Substitutions in an antibody Fv against a DNA-binding protein

The target is a DNA-binding protein, whose residues are written without a prefix: MNQKTLEDVIKTVRVAVVADVCGVSQRAIYKWMDNGKLPRTEYTGETNYAEKIALASNGLFSADAILTIGRNKTTTKKLMGVDS

The starting Fv has a heavy (H:) and a light (L:) chain, each numbered sequentially: VH: EVQLVESGAEVKKPGSSVKVSCKASGGTFSWGIISWVRQAPGQGLEWMGRIIIKFGQTRYAQKFQGRVTITADESTSTAYMELSSLRSEDTAVYYCARVQYYYGIIILDYWGQGTTVTVSS VL: QSALTQPASVSGSLGQSVTISCTGTSSDVGDGNYVSWYQQHPGKAPNLMIYDTNRYPGVSNRFSGSKSGNTASLTISGLQAEDEADYYCSSDLNGVKVVFGGGTKLTVL

In silico complex, binder last:
Amino acid sequence: MNQKTLEDVIKTVRVAVVADVCGVSQRAIYKWMDNGKLPRTEYTGETNYAEKIALASNGLFSADAILTIGRNKTTTKKLMGVDS
Amino acid sequence: EVQLVESGAEVKKPGSSVKVSCKASGGTFSWGIISWVRQAPGQGLEWMGRIIIKFGQTRYAQKFQGRVTITADESTSTAYMELSSLRSEDTAVYYCARVQYYYGIIILDYWGQGTTVTVSS
Amino acid sequence: QSALTQPASVSGSLGQSVTISCTGTSSDVGDGNYVSWYQQHPGKAPNLMIYDTNRYPGVSNRFSGSKSGNTASLTISGLQAEDEADYYCSSDLNGVKVVFGGGTKLTVL
């Protein structure tokens, strides 16, 4: 199975819905999609964004699956370099 | 199967507050999202707000901002809507309804039976 | 205040079709927003019928939804006596909030 990106997950749920449930701006959501990962505070456990996105997906994605995407993306982004 | 049971009818004086309860069964309450919708006699439906229960996170319709408070108690699987500074115009049936994000679309798929609140002097 | 405009009433004869309109603006019905339809019989809570242009599971195929520009429409074909009810459209306001239309009373003749 091809890996899902964070952009794929967020577009499935809708940007506006993710922004609303996470309590952040839509601009922040676009930055998450561009980075391919949630903010650092999510991975330290300070925020609950992955759980909120999972809830808004109506069971299509688990919070753990969403977090796993971002951990793998950090490795992938380093390998691709700084093109943007 | 999800069931939503609301508290009984209330008669209130202007200037007071009312708190309607909505007890959920047949699902996982802490994963739920509950909206409140009212309907004045002979009038249409009016969305008041919602709570994402697990996080205590609320959104309110602008009309009710400052007068409505929506809360939940996970230990009793019960959501609450409190409306303050009551006026005669607040006479209505108050429904709770379960919210789902159905492929990102907000739908209200299970409804309580409604609670009649009458505000009179 | 209702943000979405519906006709106050419509009527149709048994076996015929009716269409109920729900008109708003680009900010509540237009692109980026989803309109749903609810049926309410007297003394009962509303029931979800249509989400966007799709039937909710278990809803008869006599009910269909469509949207063009800033107007959503509910069409009921093959009218039956039990279709006599109030019908409300709603917008999810781009996934943020909900607003209902004023409601339409359907009378089956």

All structures and binding outcomes here are computed predictions rather than measurements.

Step 1. Do H:Y101K and L:G95R together weaken binding relative to the starting design? Prediction: Yes, severely. In the starting design, H:Tyr101 of CDR-H3 rests on Val17, Val21 and Ala56, while L:Gly95 of CDR-L3 grazes Arg14, Val17 and Asp20. The variant cannot be placed reliably on the target. A charge on a hydrophobic patch and a bulky arginine near Arg14 are both plausible causes.

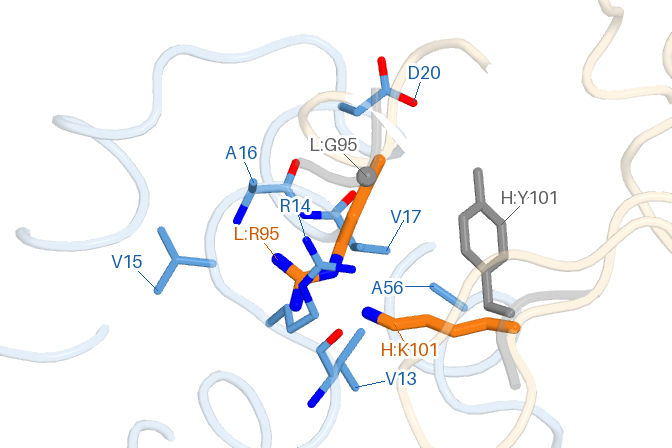
H:Y101K and L:G95R laid onto the earlier pose near Arg14, Val17, Asp20 and Ala56, with old side chains gray, new ones orange and target residues blue. Throughout, dashed lines are the polar contacts of just the one model drawn; the text follows the consensus of the predictions, so the two can differ.

Step 2. Is H:F55Q with H:R59H positive, negative or null for affinity? Prediction: Strongly negative, most likely. In CDR-H2, H:Phe55 lies against Asn48, Glu51 and Lys52, and H:Arg59 forms a salt bridge with Asp20. The substitutions remove a hydrophobic ring and a dependable positive charge at once, and no trustworthy pose emerges to show which matters more.

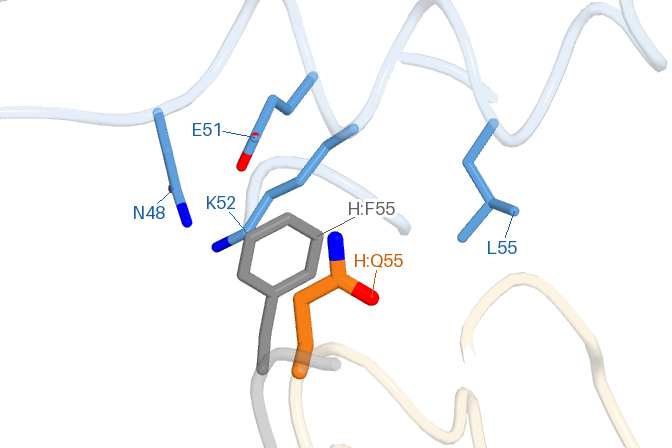
H:F55Q beside Asn48, Glu51, Lys52 and Leu55.

Step 3. Is it correct to say that H:F55S with H:Y103F outperforms the current lead? Prediction: No, it underperforms by a wide margin. Again the binding mode is uncertain. H:Tyr103 in CDR-H3 has no stable contact to lose, so suspicion falls on serine, which is too small to cover the surface under H:Phe55, though the pair does not isolate it.

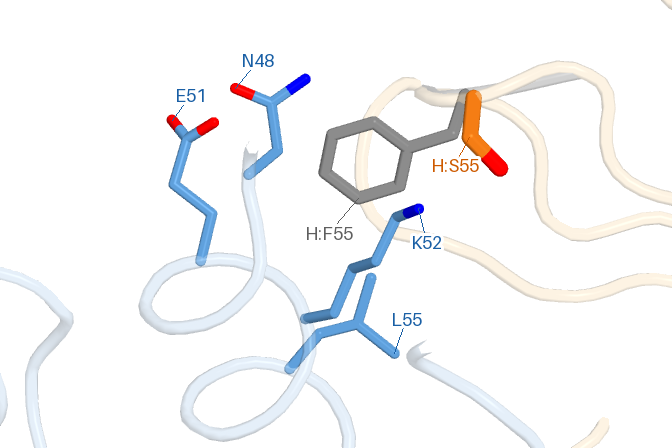
H:F55S laid onto the earlier pose, with Asn48, Glu51, Lys52 and Leu55.

Step 4. Is the variant with H:F55Y and H:Q100D predicted to be the better binder? Prediction: No, it is worse. H:Tyr55 still packs against Asn48 and Lys52 and adds a hydrogen bond to Glu51, while L:Val96 gains contact with Asp20. In CDR-H3, however, H:Asp100 only brushes Asn58, to which glutamine makes a hydrogen bond. That loss, or the cost of partly burying new polar groups, may outweigh the gains.

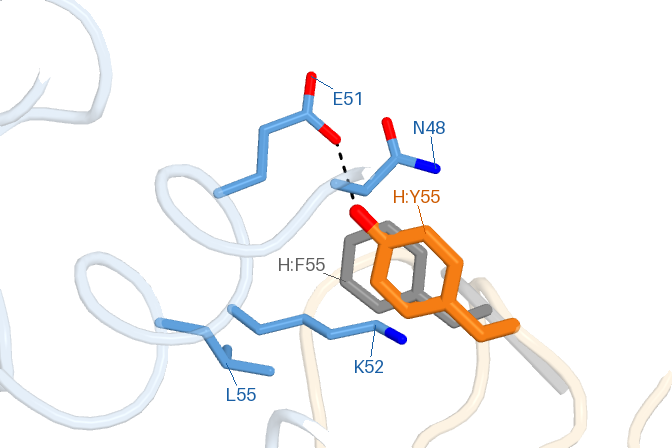
H:F55Y with Asn48, Glu51, Lys52 and Leu55.

Step 5. Might H:R59Y be expected to bind the target more poorly? Prediction: Yes, poorer binding is expected. The salt bridge from H:Arg59 to Asp20 gives way to a glancing tyrosine contact, and H:Gln100 loses its hydrogen bond to Asn58. A neutral ring appears to be a poor replacement for a positive charge opposite this carboxylate.

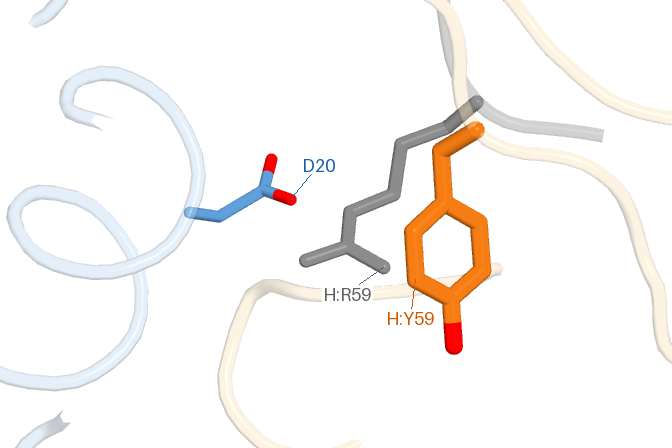
H:R59Y opposite Asp20.

Step 6. What is the verdict on H:I33V with H:F55W? Prediction: Beneficial. Shortening H:Ile33 in CDR-H1 loosens its contact with Leu55, but H:Trp55 reaches that leucine while still covering Asn48, Glu51 and Lys52. The broader ring plausibly suits the leucine and the aliphatic stems of the charged residues, although neither substitution is tested alone. Both are carried forward in the current lead.

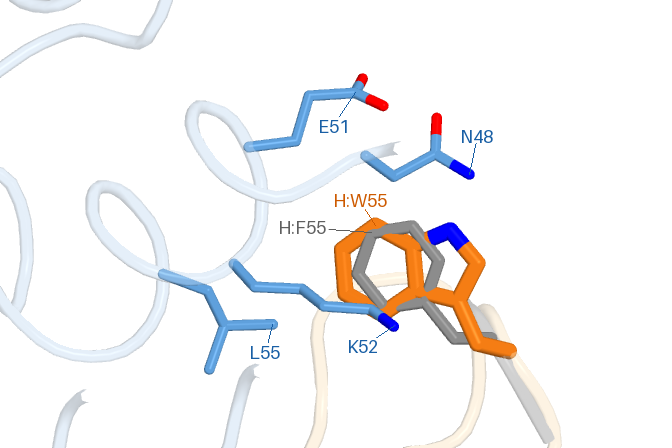
H:F55W beside Asn48, Glu51, Lys52 and Leu55.

Step 7. Does L:G32E weaken binding? Prediction: No, binding looks unaffected. L:Gly32 in CDR-L1 hydrogen-bonds to Arg14 through its backbone, and glutamate does the same. The new carboxylate forms no salt bridge, which may be why it adds nothing. The current lead stays as it is.

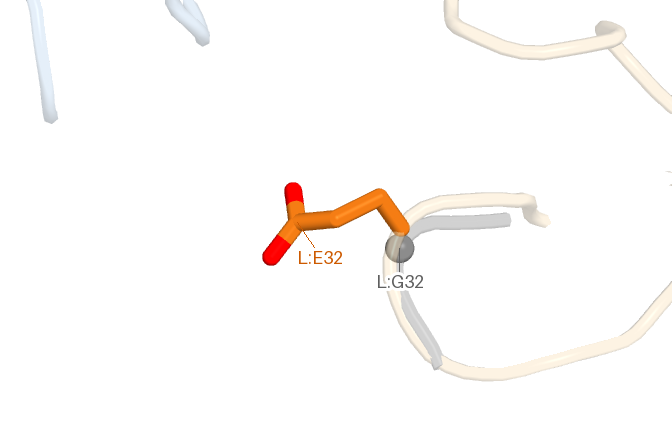
L:G32E, with no target residue close enough to draw.

Step 8. How does H:I52V with H:I105Q rate for affinity: positive, negative or null? Prediction: Strongly negative, most likely. H:Ile52 in CDR-H2 sits against Val21, whereas the shorter valine merely skims Leu55. In CDR-H3, H:Gln105 touches Arg14 as lightly as isoleucine does. H:Gln57 loses its hydrogen bond to Lys52, while L:Asn94 gains one to Arg14. A loosened CDR-H2 is the likeliest explanation.

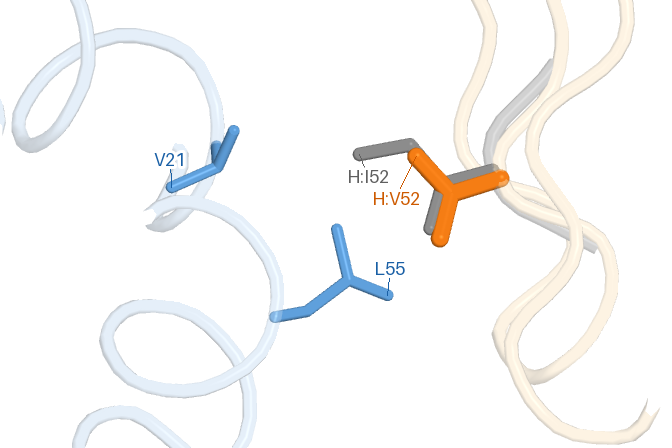
H:I52V with Val21 and Leu55.

Step 9. Is it correct to say that L:G32I outperforms the current lead? Prediction: Yes, it does. H:Tyr103 now packs against Thr12, and H:Arg59 adds a hydrogen bond to the backbone of Asp20. Yet L:Ile32 gives up the backbone bond to Arg14 without finding another lasting contact, and H:Tyr101 leaves Val21. The benefit seems indirect, and the contacts do not explain why isoleucine brings it when glutamate does not. L:G32I joins the current lead.

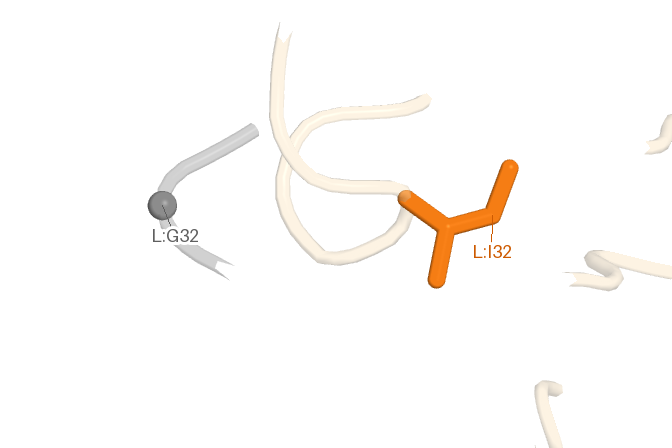
L:G32I with the old binder laid onto the new pose and no target residue near enough to draw.

Step 10. Is the variant with H:Y103R and H:G104A predicted to bind better? Prediction: No, it binds worse. H:Tyr103 lies against Thr12 and Leu60, whereas arginine makes no consistent contact here. Next to it in CDR-H3, H:Ala104 keeps glycine's backbone hydrogen bond to Arg14 and also packs against that residue. This step alone cannot say which substitution is responsible.

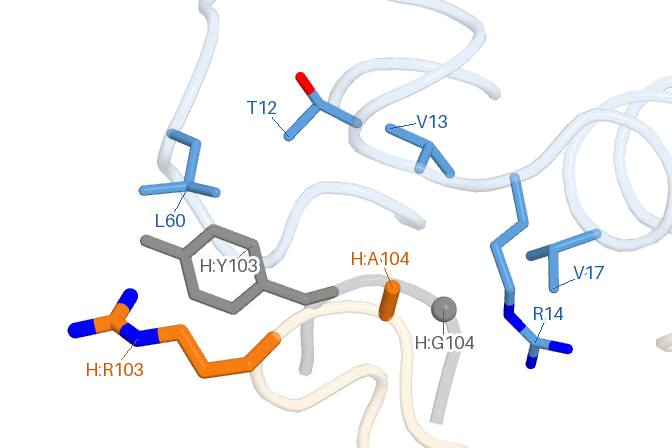
H:Y103R and H:G104A with Thr12, Val13, Arg14, Val17 and Leu60.

Step 11. Might H:K54R with H:G104V be expected to bind more poorly? Prediction: Yes, much more poorly. H:Arg54 in CDR-H2 preserves lysine's salt bridge to Glu51. H:Val104 keeps the backbone bond to Arg14 and adds contact with Val13, but H:Tyr103 comes off Thr12 and Leu60, and L:Val96 off Asp20. A branched side chain in place of glycine may distort CDR-H3.

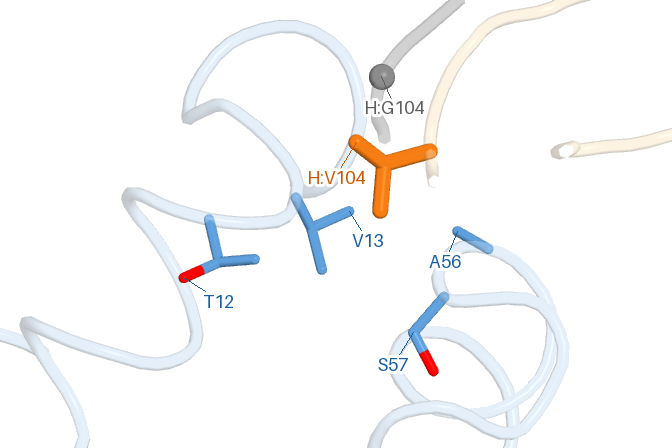
H:G104V with the old binder laid onto the new pose, near Thr12, Val13, Ala56 and Ser57.

Step 12. What is the verdict on H:R59G with L:Y34F? Prediction: Detrimental. Replacing H:Arg59 with glycine removes both the salt bridge to Asp20 and the hydrogen bond to its backbone. L:Phe34 in CDR-L1 leans on Arg14 just as tyrosine does. The missing arginine is the more probable cause, in line with step 5.

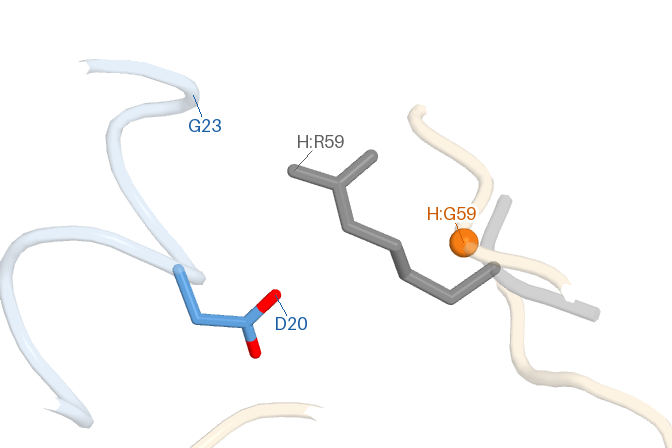
H:R59G with Asp20 and Gly23.

Step 13. Do H:I52P and L:N94H weaken binding? Prediction: Yes, greatly. Proline loses the contact between H:Ile52 and Val21, and H:Gln57 no longer bonds to the backbone of Asp20 and Val21. H:Trp55 trades Asn48 for Leu55, and H:Gln100 gains a bond to Asn58. In CDR-L3, L:His94 only grazes Arg14 and Ala16, much as asparagine grazes Ala16 and Gln26. Proline's constrained backbone may be reshaping CDR-H2.

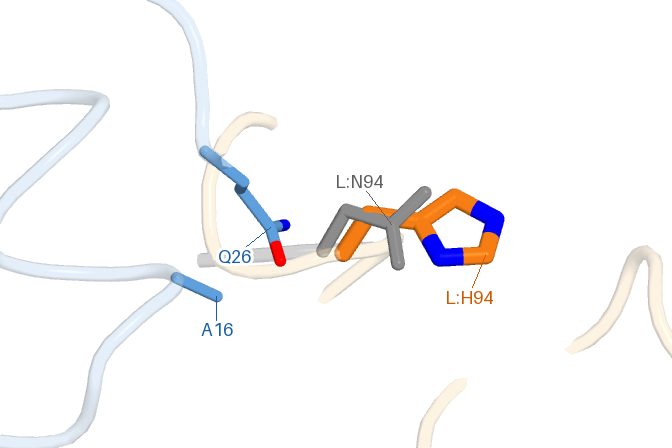
L:N94H with Ala16 and Gln26.

Step 14. Is H:Y103R alone positive, negative or null for affinity? Prediction: Null, most likely. Tyrosine's packing against Thr12 and Leu60 becomes a light arginine contact with Thr12, Val13 and Leu60, and the current lead keeps its tyrosine. Since step 10 differs only by H:G104A, the alanine appears responsible for that decline, at least alongside H:Arg103.

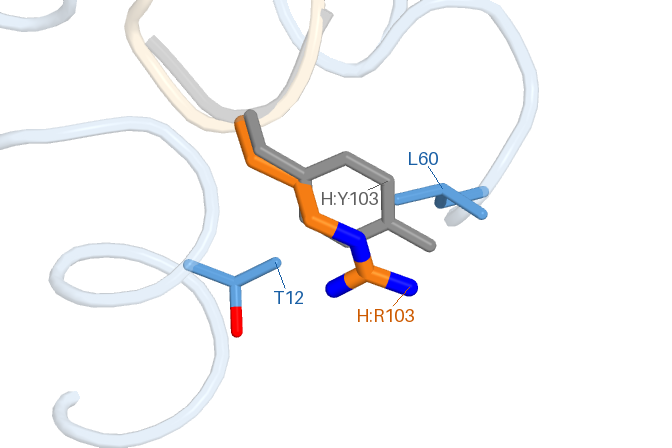
H:Y103R beside Thr12 and Leu60.

Step 15. Is it correct to say that H:Y103N outperforms the current lead? Prediction: No, it falls far short. H:Asn103 leaves Thr12 and Leu60 for a faint contact with Asp20, and H:Arg59 loses its bond to the Asp20 backbone. Given that arginine is tolerated, the position may need reach and some nonpolar surface more than it needs a ring.

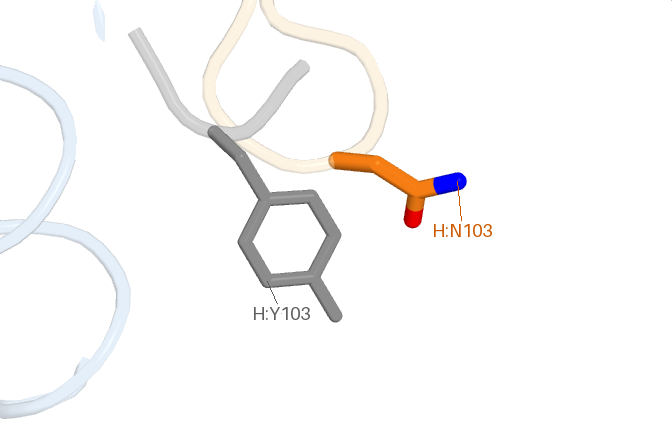
H:Y103N with the old binder laid onto the new pose and no target residue within drawing distance.

Step 16. Is the variant with L:G30I and L:V96K predicted to be the better binder? Prediction: Yes, it is. L:Ile30 in CDR-L1, like the glycine it replaces, has no regular target contact. L:Lys96 in CDR-L3 packs against Asp20 as valine does, and H:Arg59 exchanges its bond to the Asp20 backbone for packing against that residue. Extra positive charge near the carboxylate may help, but the lysine shows no salt bridge and the two effects are not separated. Both substitutions enter the current lead.

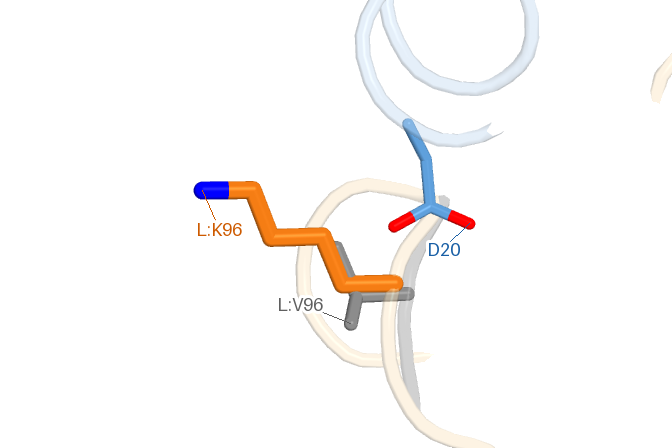
L:V96K beside Asp20.

Step 17. Might H:Y101V with H:G104E be expected to bind more poorly? Prediction: Yes, far poorer binding is expected. In the current lead, H:Tyr101 covers Val17 and Ala56, and the H:Gly104 backbone hydrogen-bonds to Arg14 and to the backbone of Val13. The variant yields no dependable pose. Valine probably underfills the hydrophobic patch, while glutamate may crowd a spot where the two backbones meet.

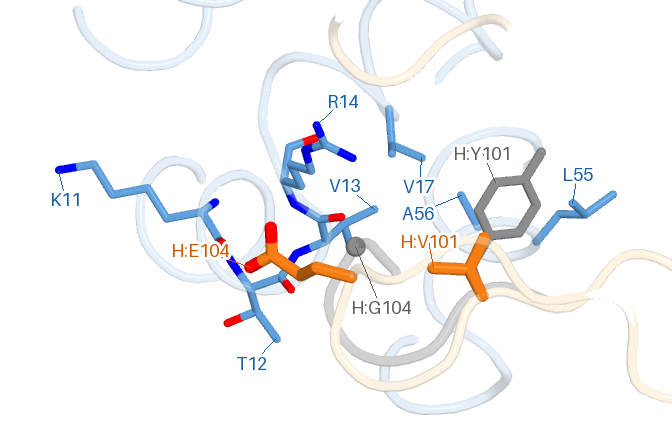
H:Y101V and H:G104E laid onto the earlier pose, near Val13, Arg14, Val17 and Ala56.

Step 18. What is the verdict on H:Y101V with L:Y34L? Prediction: Highly detrimental. Where H:Tyr101 packs against Val17 and Ala56, valine only skims these two, Val13 and Asn58. L:Leu34 retains tyrosine's contact with Arg14, but the pose shifts, and packing is lost from H:Arg59 to Asp20 and from H:Tyr103 to Thr12 and Leu60. Together with steps 1 and 17, this suggests that H:Tyr101 anchors the interface, although it is never changed alone.

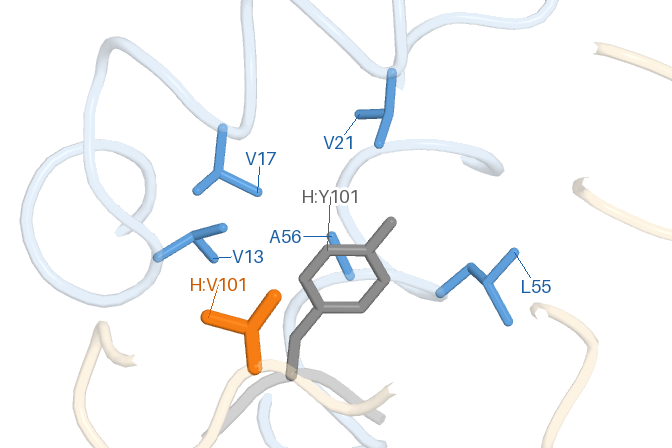
H:Y101V with Val13, Val17, Val21, Leu55 and Ala56.

The best design overall comes from step 16 and carries H:I33V, H:F55W, L:G30I, L:G32I and L:V96K. It is predicted to bind far better than the starting design, with a confidently modelled interface.

Final design: VH: EVQLVESGAEVKKPGSSVKVSCKASGGTFSWGVISWVRQAPGQGLEWMGRIIIKWGQTRYAQKFQGRVTITADESTSTAYMELSSLRSEDTAVYYCARVQYYYGIIILDYWGQGTTVTVSS VL: QSALTQPASVSGSLGQSVTISCTGTSSDVIDINYVSWYQQHPGKAPNLMIYDTNRYPGVSNRFSGSKSGNTASLTISGLQAEDEADYYCSSDLNGKKVVFGGGTKLTVL

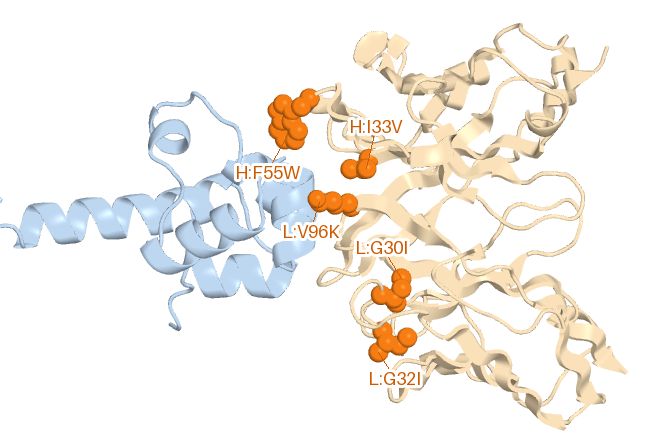
The whole final complex, with the target pale blue, the binder pale orange and side chains that differ from the start as orange spheres.

What does this target want from a binder? On its helices, the predictions favor substantial hydrophobic side chains: H:Tyr101 on Val17 and Ala56, H:Ile52 on Val21, and a large aromatic, H:Trp55, across Glu51, Lys52 and the nearby loop residue Asn48. Around Asp20 they favor positive charge, with salt bridges from H:Arg50 and H:Arg59 and with L:Lys96 alongside. H:Lys54 pairs with Glu51, while H:Gln57 hydrogen-bonds to Lys52 and the backbone of Asp20 and Val21.

In CDR-H3, the predictions favor a long side chain such as H:Tyr103 reaching Thr12 and Leu60, followed by H:Gly104, whose backbone meets Val13 and Arg14. The modelled light chain holds Arg14 with the ring of L:Tyr34 and the carboxylate of L:Asp92, and L:Asn94 bonds to Gln26. L:Ile32 is favored even without a lasting contact of its own.

The predictions argue against removing the charge of H:Arg59 or shortening H:Tyr103 to asparagine. On the less direct evidence of paired substitutions, they also disfavor replacing H:Tyr101, putting valine or proline in place of H:Ile52, using a polar nonaromatic residue where H:Trp55 sits, and giving H:Gly104 a side chain.